Q: The target is a bacterial SCP2 domain-containing protein.

Target sequence: MQPTLSTLGKNTQGGATMAIFDKETAEKLFGELWTKMIKETEFGKKLKESGITILFEVNDPDVVMYVDENGPLFGKEAKEKTPVVTMKMSGDTVHKYWLKKLNIPKALAMRQIKAKGPVNKVLQILPLLKPGQELYPQYCKQYNLPTDI

Starting minibinder sequence: QSIPEALFEFFKGFAEAYKESKSEEIKKDVMKYIEEILKMLEELRKKGDISPNLDEYIREVRKFLEEIAKNQ

In silico complex, binder last:
């Protein structure tokens, strides 16, 4: 599924769909989001107790994020880690997920999210992310990202 | 939302994806998620989870899997 085409998108230029965010914005936004989740919600404690570590491989833009109980890492540092679970998806899919506008089972079935790792660990991670979904709209406002998608 | 409720919402989404898919590869992958959801719900039950409707969730996921097995 494409995030809008032609006249429906606010970022449409000459009939082309522009990316929701660039790499620099994604790293700043998600760096802040992951840090807040780890330090200020149950997320950090739950990661420590479970031993779950996650690598997010985002395309369009290309961003690699590694998350464990100690915080996020990006780029080369993230790529050097051996995660329990790897999640691959586009930037548009990331944006929809964090806005609670993605049907997660269908996204997994249709390969919009490509997960590698034990299925039980994948299923454990998803409920843990909910606090971040509550925080994400304020980051969209801060970084001037669209939320009416 | 409780963990059993979240797992059951995932089950409903995966069951729908299973029914809509024409790809045997996708159906096979989706079944892995549904089967794991059942195991996780059963583990919560064994651990004494008192969430409302847990028994009903388990029964509904089992029923879906039984219906799939009958049609093969």
């Amino acid at each position: 599924m494409q995030p809008t085409l032609s006249t429906l998108g606010k970022n449409t230029q000459g009939g082309a769909t522009m990316a929701i965010f660039d790499k620099e914005t994604a790293e700043k936004l998600f760096g802040e989001l992951w840090t807040k989740m780890i330090k200020e919600t149950e997320f950090g404690k739950k990661l420590k107790e479970s031993g779950i570590t996650i690598l997010f491989e985002v395309n369009d833009p290309d961003v690699v994020m590694y998350v464990d109980e100690n915080g996020p890492l990006f780029g080369k540092e993230a790529k050097e880690k051996t995660p329990v679970v790897t999640m691959k998806m586009s930037g548009d899919t990331v944006h929809k997920y964090w806005l609670k506008k993605l049907n997660i089972p269908k996204a997994l079935a249709m390969r919009q999210i490509k997960a590698k790792g034990p299925v039980n660990k994948v299923l454990q991670i998803l409920p843990l992310l909910k606090p971040g979904q509550e925080l994400y709209p304020q980051y969209c406002k801060q970084y001037n990202l669209p939320t009416d998608i | 939302q409780s963990i059993p409720e979240a797992l059951f919402e995932f089950f409903k989404g995966f069951a729908e994806a299973y029914k809509e898919s024409k790809s045997e590869e996708i159906k096979k992958d989706v079944m892995k998620y549904i089967e794991e959801i059942l195991k996780m719900l059963e583990e919560l039950r064994k651990k004494g989870d008192i969430s409302p409707n847990l028994d009903e969730y388990i029964r509904e996921v089992r029923k879906f899997l039984e219906e799939i097995a009958k049609n093969q």

A: All the structures and outcomes discussed here are computed predictions, not laboratory measurements.

Q: What does F14L do to the binder?

A: Computed binding goes down, so the starting sequence remains the working design. F14, in the binder's first helix, rests against the target's P105 and L108. With leucine there, no reliable bound arrangement emerges. Leucine is still hydrophobic, but it may be too small to replace the broad aromatic ring.

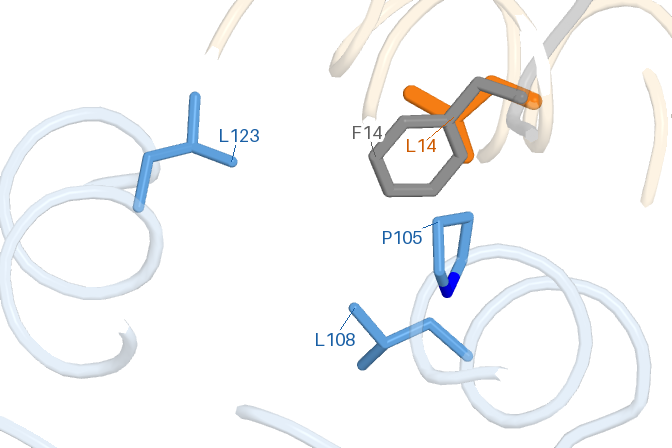
F14L is shown with the old side chain in gray, the new one in orange, and target residues P105, L108 and L123 in blue. Throughout, dashed lines are the polar contacts of just the one model drawn; some don't hold up in repeat predictions, and the text doesn't count them.

Q: What about E16K?

A: This design is expected to be a weaker binder and is set aside. E16, also in the first helix, lies against the target's K106 and forms a salt bridge with it. The mutant's placement is uncertain, but reversing the charge plausibly turns attraction into repulsion.

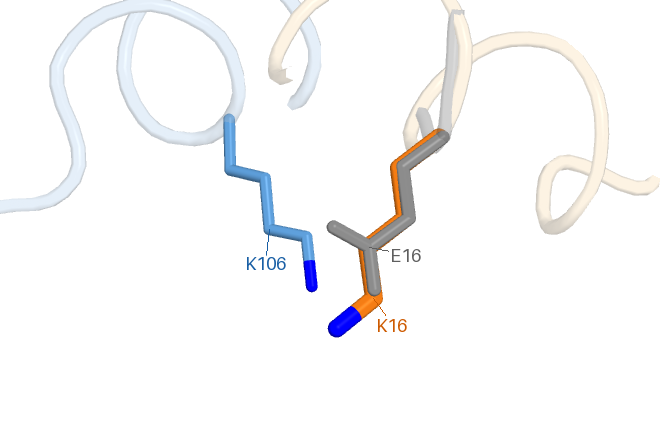
E16K is overlaid on the earlier design's pose, beside target residue K106.

Q: How does F14V/M40W fare?

A: Predicted binding falls, and neither mutation is kept. Valine removes the ring that meets the target's P105 and L108. In the second helix, bulky tryptophan replaces a flexible methionine that fits against the target's N120 and L123. Either could spoil the fit, and there is no dependable model of the complex to show how.

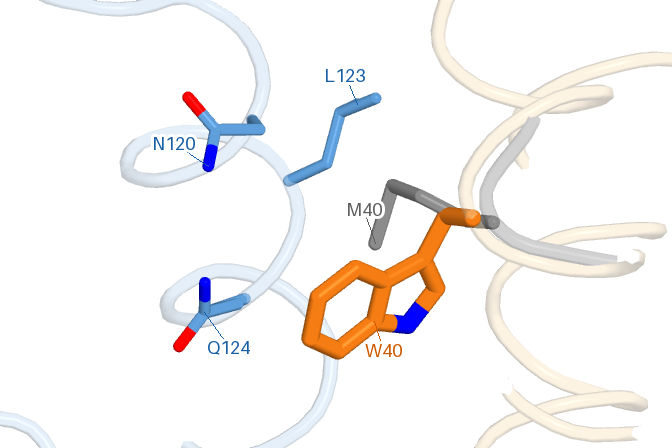
M40W appears with target residues N120, L123 and Q124.

Q: And F10L?

A: Computed binding stays about the same, and the working design keeps F10. This first-helix ring touches the target's I104, P105, L126 and P127, while leucine reaches only P105 and L126. A smaller hydrophobic side chain apparently covers enough of this nonpolar patch.

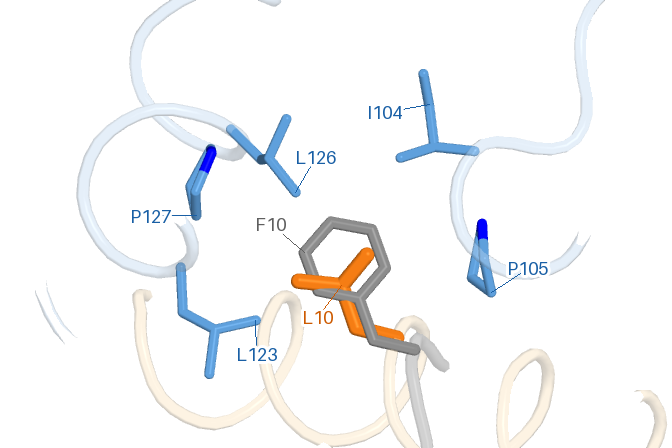
F10L is shown among target residues I104, P105, L123, L126 and P127.

Q: What happens with F14D/E20N/I26P/M40R?

A: Computed binding drops sharply, and the set is discarded. Beforehand, the binder's F14 meets the target's P105 and L108, E20 grazes K106, I26 rests on A109, and M40 meets N120 and L123. Afterward, the binder cannot be placed with confidence. Charges at hydrophobic contacts and a proline in the second helix are all plausible causes.

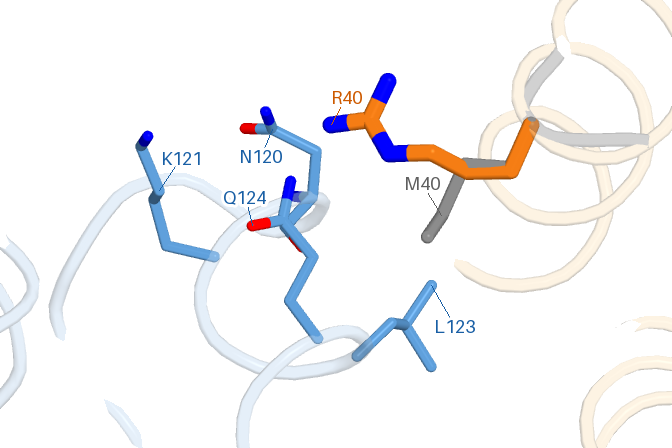
M40R is overlaid on the earlier design's pose, near target residues N120, K121, L123 and Q124.

Q: What does D29N do?

A: It is expected to make a much stronger binder, and this becomes the working design. D29, in the second helix, forms a salt bridge with the target's R111. Asparagine instead makes a hydrogen bond to the backbone of the target's L108, and the binder's E25 also loses its bridge to R111. Unlike a charged aspartate, an amide can donate a hydrogen bond to a backbone carbonyl, and it is easier to remove from water. That may outweigh the lost charge pairs.

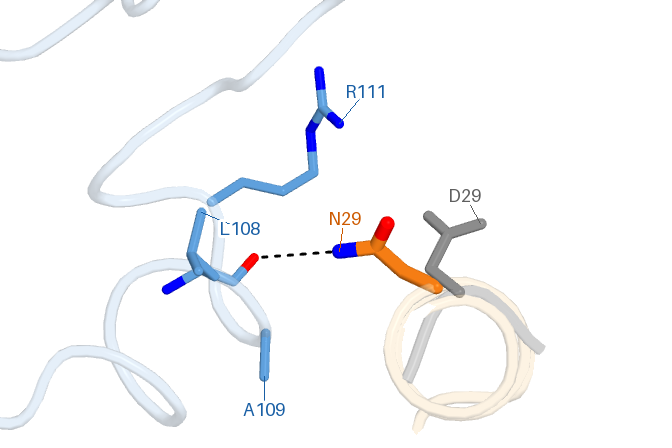
D29N appears beside target residues L108, A109 and R111.

Q: How about G13L/I26V/K32R/Y33Q?

A: Predicted binding goes far down, so the working design still carries only D29N. There, the binder's G13 and K32 just brush the target's P105 and V119, respectively, while I26 meets A109 and Y33 spreads over L108, V119 and L123. The mutant has no trustworthy placement. Trading tyrosine's ring for polar glutamine is a likely cost, though that change is not isolated.

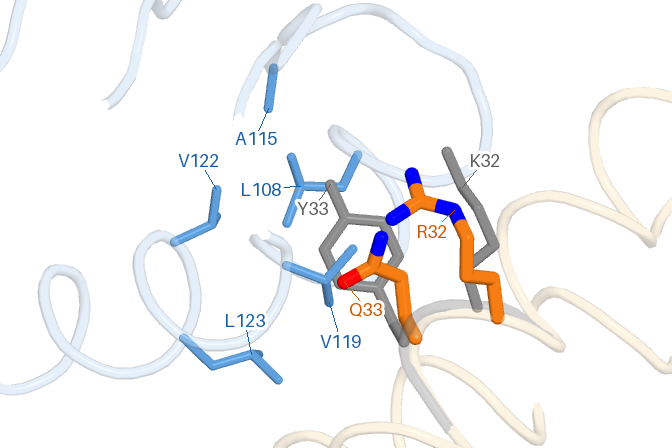
Y33Q and K32R are overlaid on the earlier design's pose, with target residues including L108, V119 and L123.

Q: What comes of F14H/E36M?

A: The design is expected to be a much weaker binder and is dropped. Histidine puts a smaller, more polar ring where F14 meets the target's P105 and L108. Methionine replaces a second-helix glutamate lying along the target's V119, N120 and L123. The new contacts are unresolved. F14L makes position 14 a suspect, but E36M could contribute.

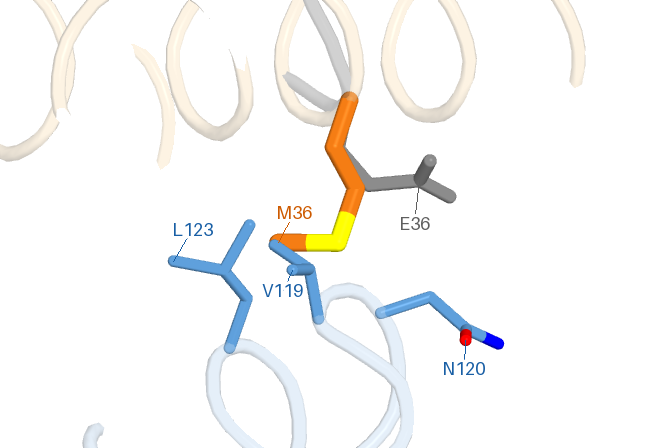
E36M is overlaid on the earlier design's pose, next to target residues V119, N120 and L123.

Q: And E20I/I26K/Y33Q/E36D?

A: Computed binding falls steeply, and nothing carries forward. In the working design, the binder's E20 forms a salt bridge with the target's K106, which isoleucine cannot do. I26K brings a charge to the contact with the target's A109, while Y33Q and E36D shrink side chains that cover the target's V119 and L123. No convincing complex forms, and the effects cannot be separated.

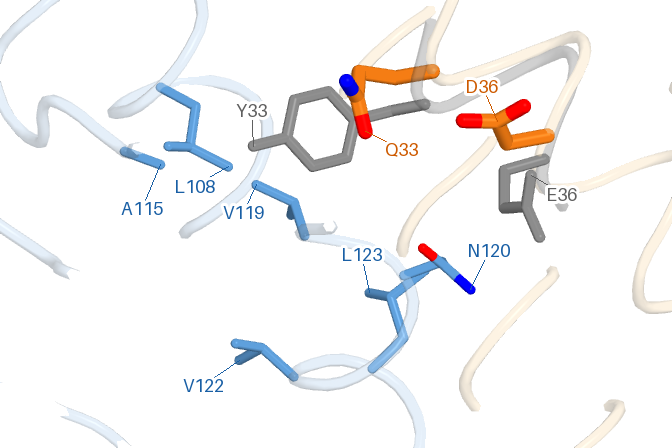
Y33Q and E36D are shown with target residues including L108, V119, N120 and L123.

Q: What is the result of A17T/E25D/I26T/K28R?

A: Computed binding goes up, and all four join the working design. In the first helix, A17 only skims the target's K106 and A109, whereas the larger threonine settles against K106. In the second, D25 makes a salt bridge to the target's R111 where E25 has no steady contact, and T26 keeps the contact with A109. Position 28 has no lasting partner either way. The binder's N29 also gains contact with A109, while its F10 loses the target's P105. A closer fit around K106 and A109 may help, but no single mutation can take the credit.

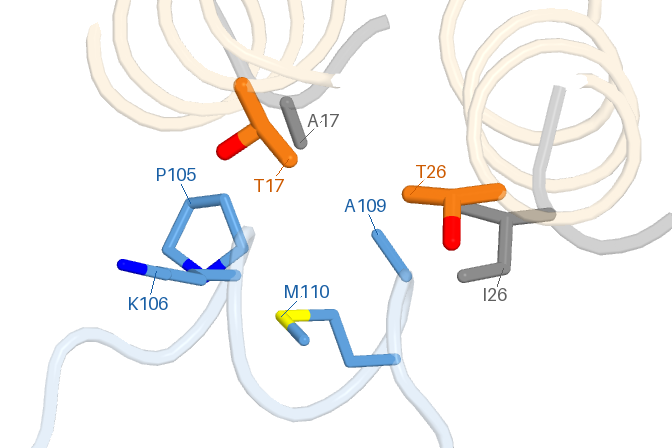
I26T and A17T appear with target residues P105, K106, A109 and M110.

Q: What does D25Y/I37Y give?

A: It gives a much weaker predicted binder, which is not kept. Tyrosine at 25 lies against the target's R111 and hydrogen bonds to it, but cannot form aspartate's salt bridge. Position 37, also in the second helix, only grazes the target's L123 before and after. The binder's F10 and K32 lose the target's P127 and V119, respectively, suggesting that the added bulk shifts the interface.

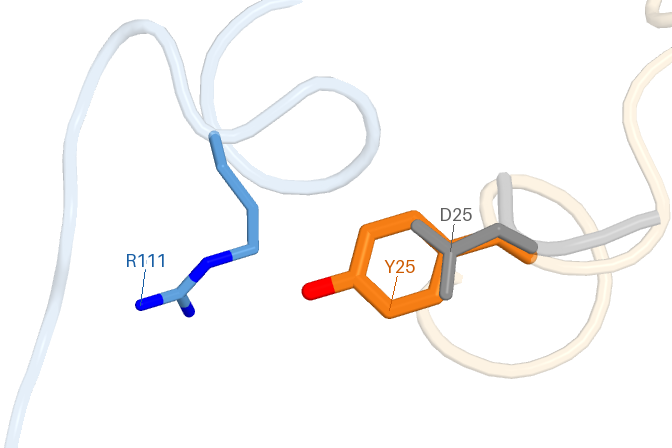
D25Y is shown beside target residue R111.

Q: How does K32Y compare?

A: Computed binding goes down, so lysine stays. Both side chains rest on the target's V119, but with tyrosine at 32, the binder's neighboring Y33 loses the target's L123. The extra ring may disturb how Y33 sits while adding no new partner.

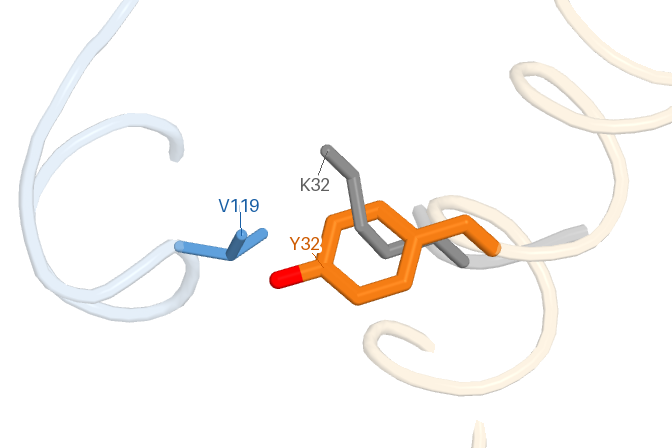
K32Y appears next to target residue V119.

Q: What about L7K/E36R?

A: Predicted binding is essentially unchanged, and the pair is not adopted. L7, in the first helix, has a glancing contact with the target's L123 that lysine lacks. Arginine at 36 keeps the target's V119 but gives up N120 and L123. The binder's I37 gains L123, while its A6, K32 and Y33 lose P127, V119 and L123, respectively. The negative charge at 36 therefore seems dispensable.

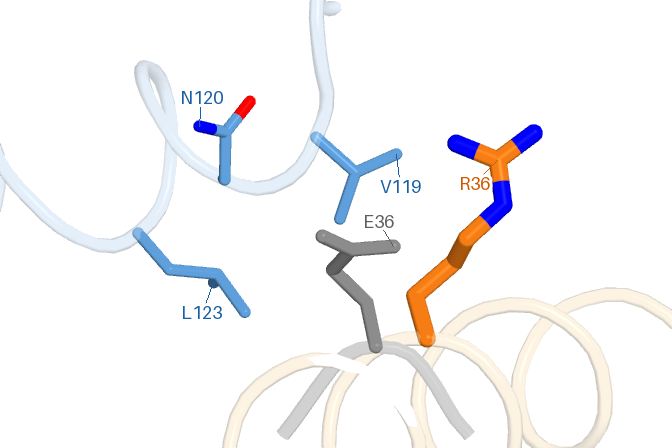
E36R is shown with target residues V119, N120 and L123.

Q: And G13I/D25Q?

A: This design is expected to bind far more weakly and is left behind. Where glycine hardly reaches the target's P105, isoleucine presses on N103 and P105, and the binder's F10 regains P105. However, the binder's F14 and T17 lose the target's L108 and K106, and glutamine at 25 reduces the R111 salt bridge to a faint touch. Isoleucine may wedge the first helix away, although the lost charge could also matter.

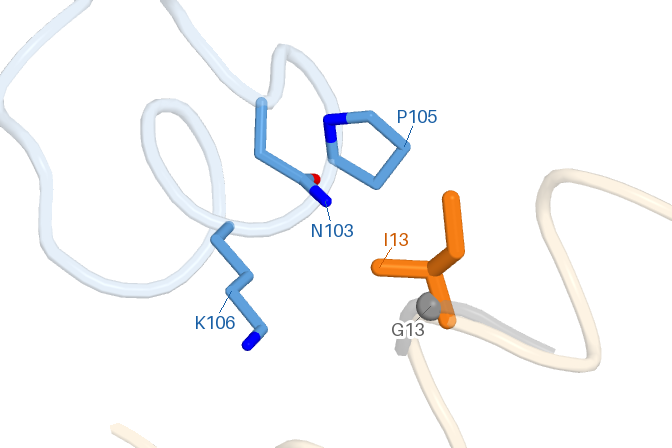
G13I appears among target residues N103, P105 and K106.

Q: What happens with V30A/E36A?

A: The result is expected to be a stronger binder and becomes the working design. Position 30, in the second helix, lightly touches the target's A109 either way. Alanine at 36 retains the target's V119 and loses N120 and L123. Meanwhile, the binder's T26 gains the target's M110, and its I37 settles onto L123. The smaller side chains may let the helix sit closer, and alanine favors helical structure, but the gain belongs to the pair.

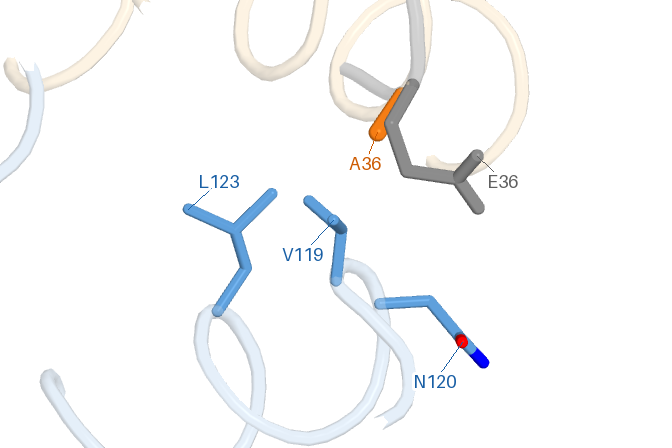
E36A is shown beside target residues V119, N120 and L123.

Q: How does F10I/F14Y fare?

A: Computed binding goes down sharply, so both phenylalanines stay. F10 here touches the target's P105, L126 and P127, while isoleucine keeps only L126. Tyrosine at 14 holds the target's P105 but exchanges L108 for A109. Isoleucine's branching near the backbone, tyrosine's hydroxyl, or both may suit this nonpolar surface poorly.

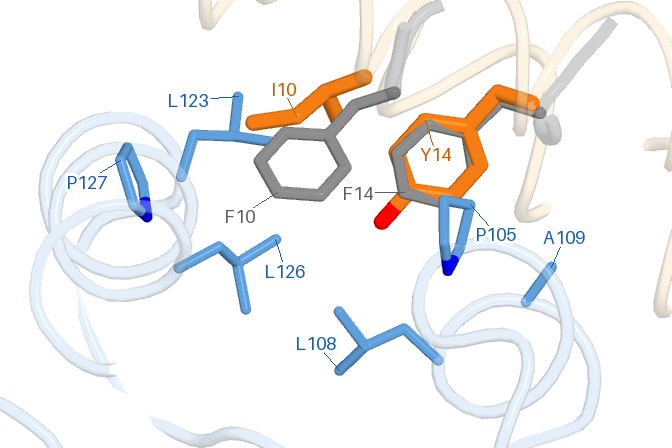
F14Y and F10I appear with target residues including P105, L108, A109, L126 and P127.

Q: What does F14D do?

A: Predicted binding falls a long way, and the mutation is rejected. The ring against the target's P105 and L108 is gone, and no reliable bound position remains. A short, charged aspartate probably leaves a gap and is costly to bury against those hydrophobic residues.

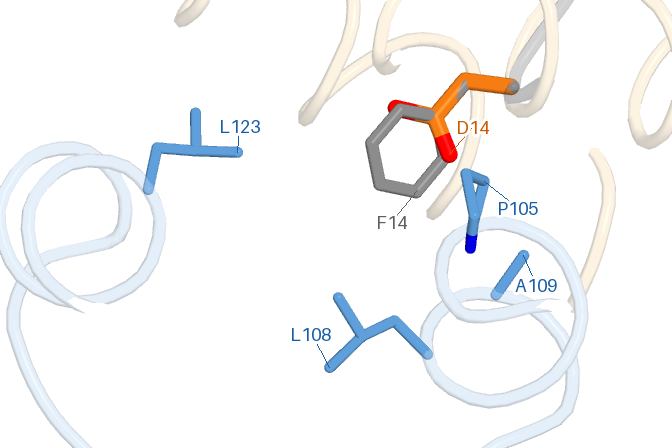
F14D is overlaid on the earlier design's pose, with target residues P105, L108, A109 and L123.

Q: Which design is best overall?

A: The working design carrying A17T/E25D/I26T/K28R/D29N/V30A/E36A, which is expected to be a much stronger binder than the start and has a confidently predicted interface.

Its sequence: QSIPEALFEFFKGFAETYKESKSEDTKRNAMKYIEAILKMLEELRKKGDISPNLDEYIREVRKFLEEIAKNQ

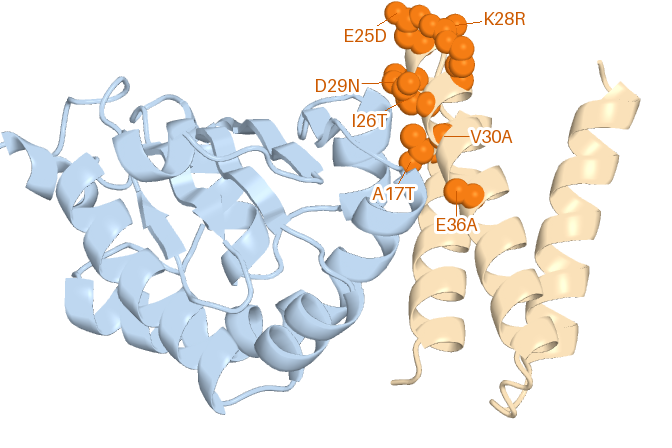
The whole final complex shows the target in pale blue and the binder in pale orange, with side chains that differ from the start as orange spheres.

Q: What does this target want from a binder?

A: The predictions favor two helices presenting hydrophobic side chains to the target's P105, L108, V119, L123, L126 and P127. On the binder's first helix, position 14 prefers phenylalanine, and position 10 accepts phenylalanine or leucine. Around them, the binder's A6 and T17 meet the target's P127 and K106, and its Q1 hydrogen bonds to K130.

On the second helix, the clearest preference is for neutral asparagine at 29, which hydrogen bonds to the target's backbone, at A109 in the final design. The binder's Y33, I37 and M40 cover the target's L123, while K32, Y33 and A36 meet V119. Compact residues at 26, 30 and 36 are favored, though only as parts of combined changes. Salt bridges look less central, since none is a steady feature of the final interface.

The predictions argue against a smaller or charged residue at 14, lysine at 16 and tyrosine at 32. With less certainty, because other mutations accompany them, they also disfavor bulk at 13, proline in the second helix and losing the aromatic ring at 33.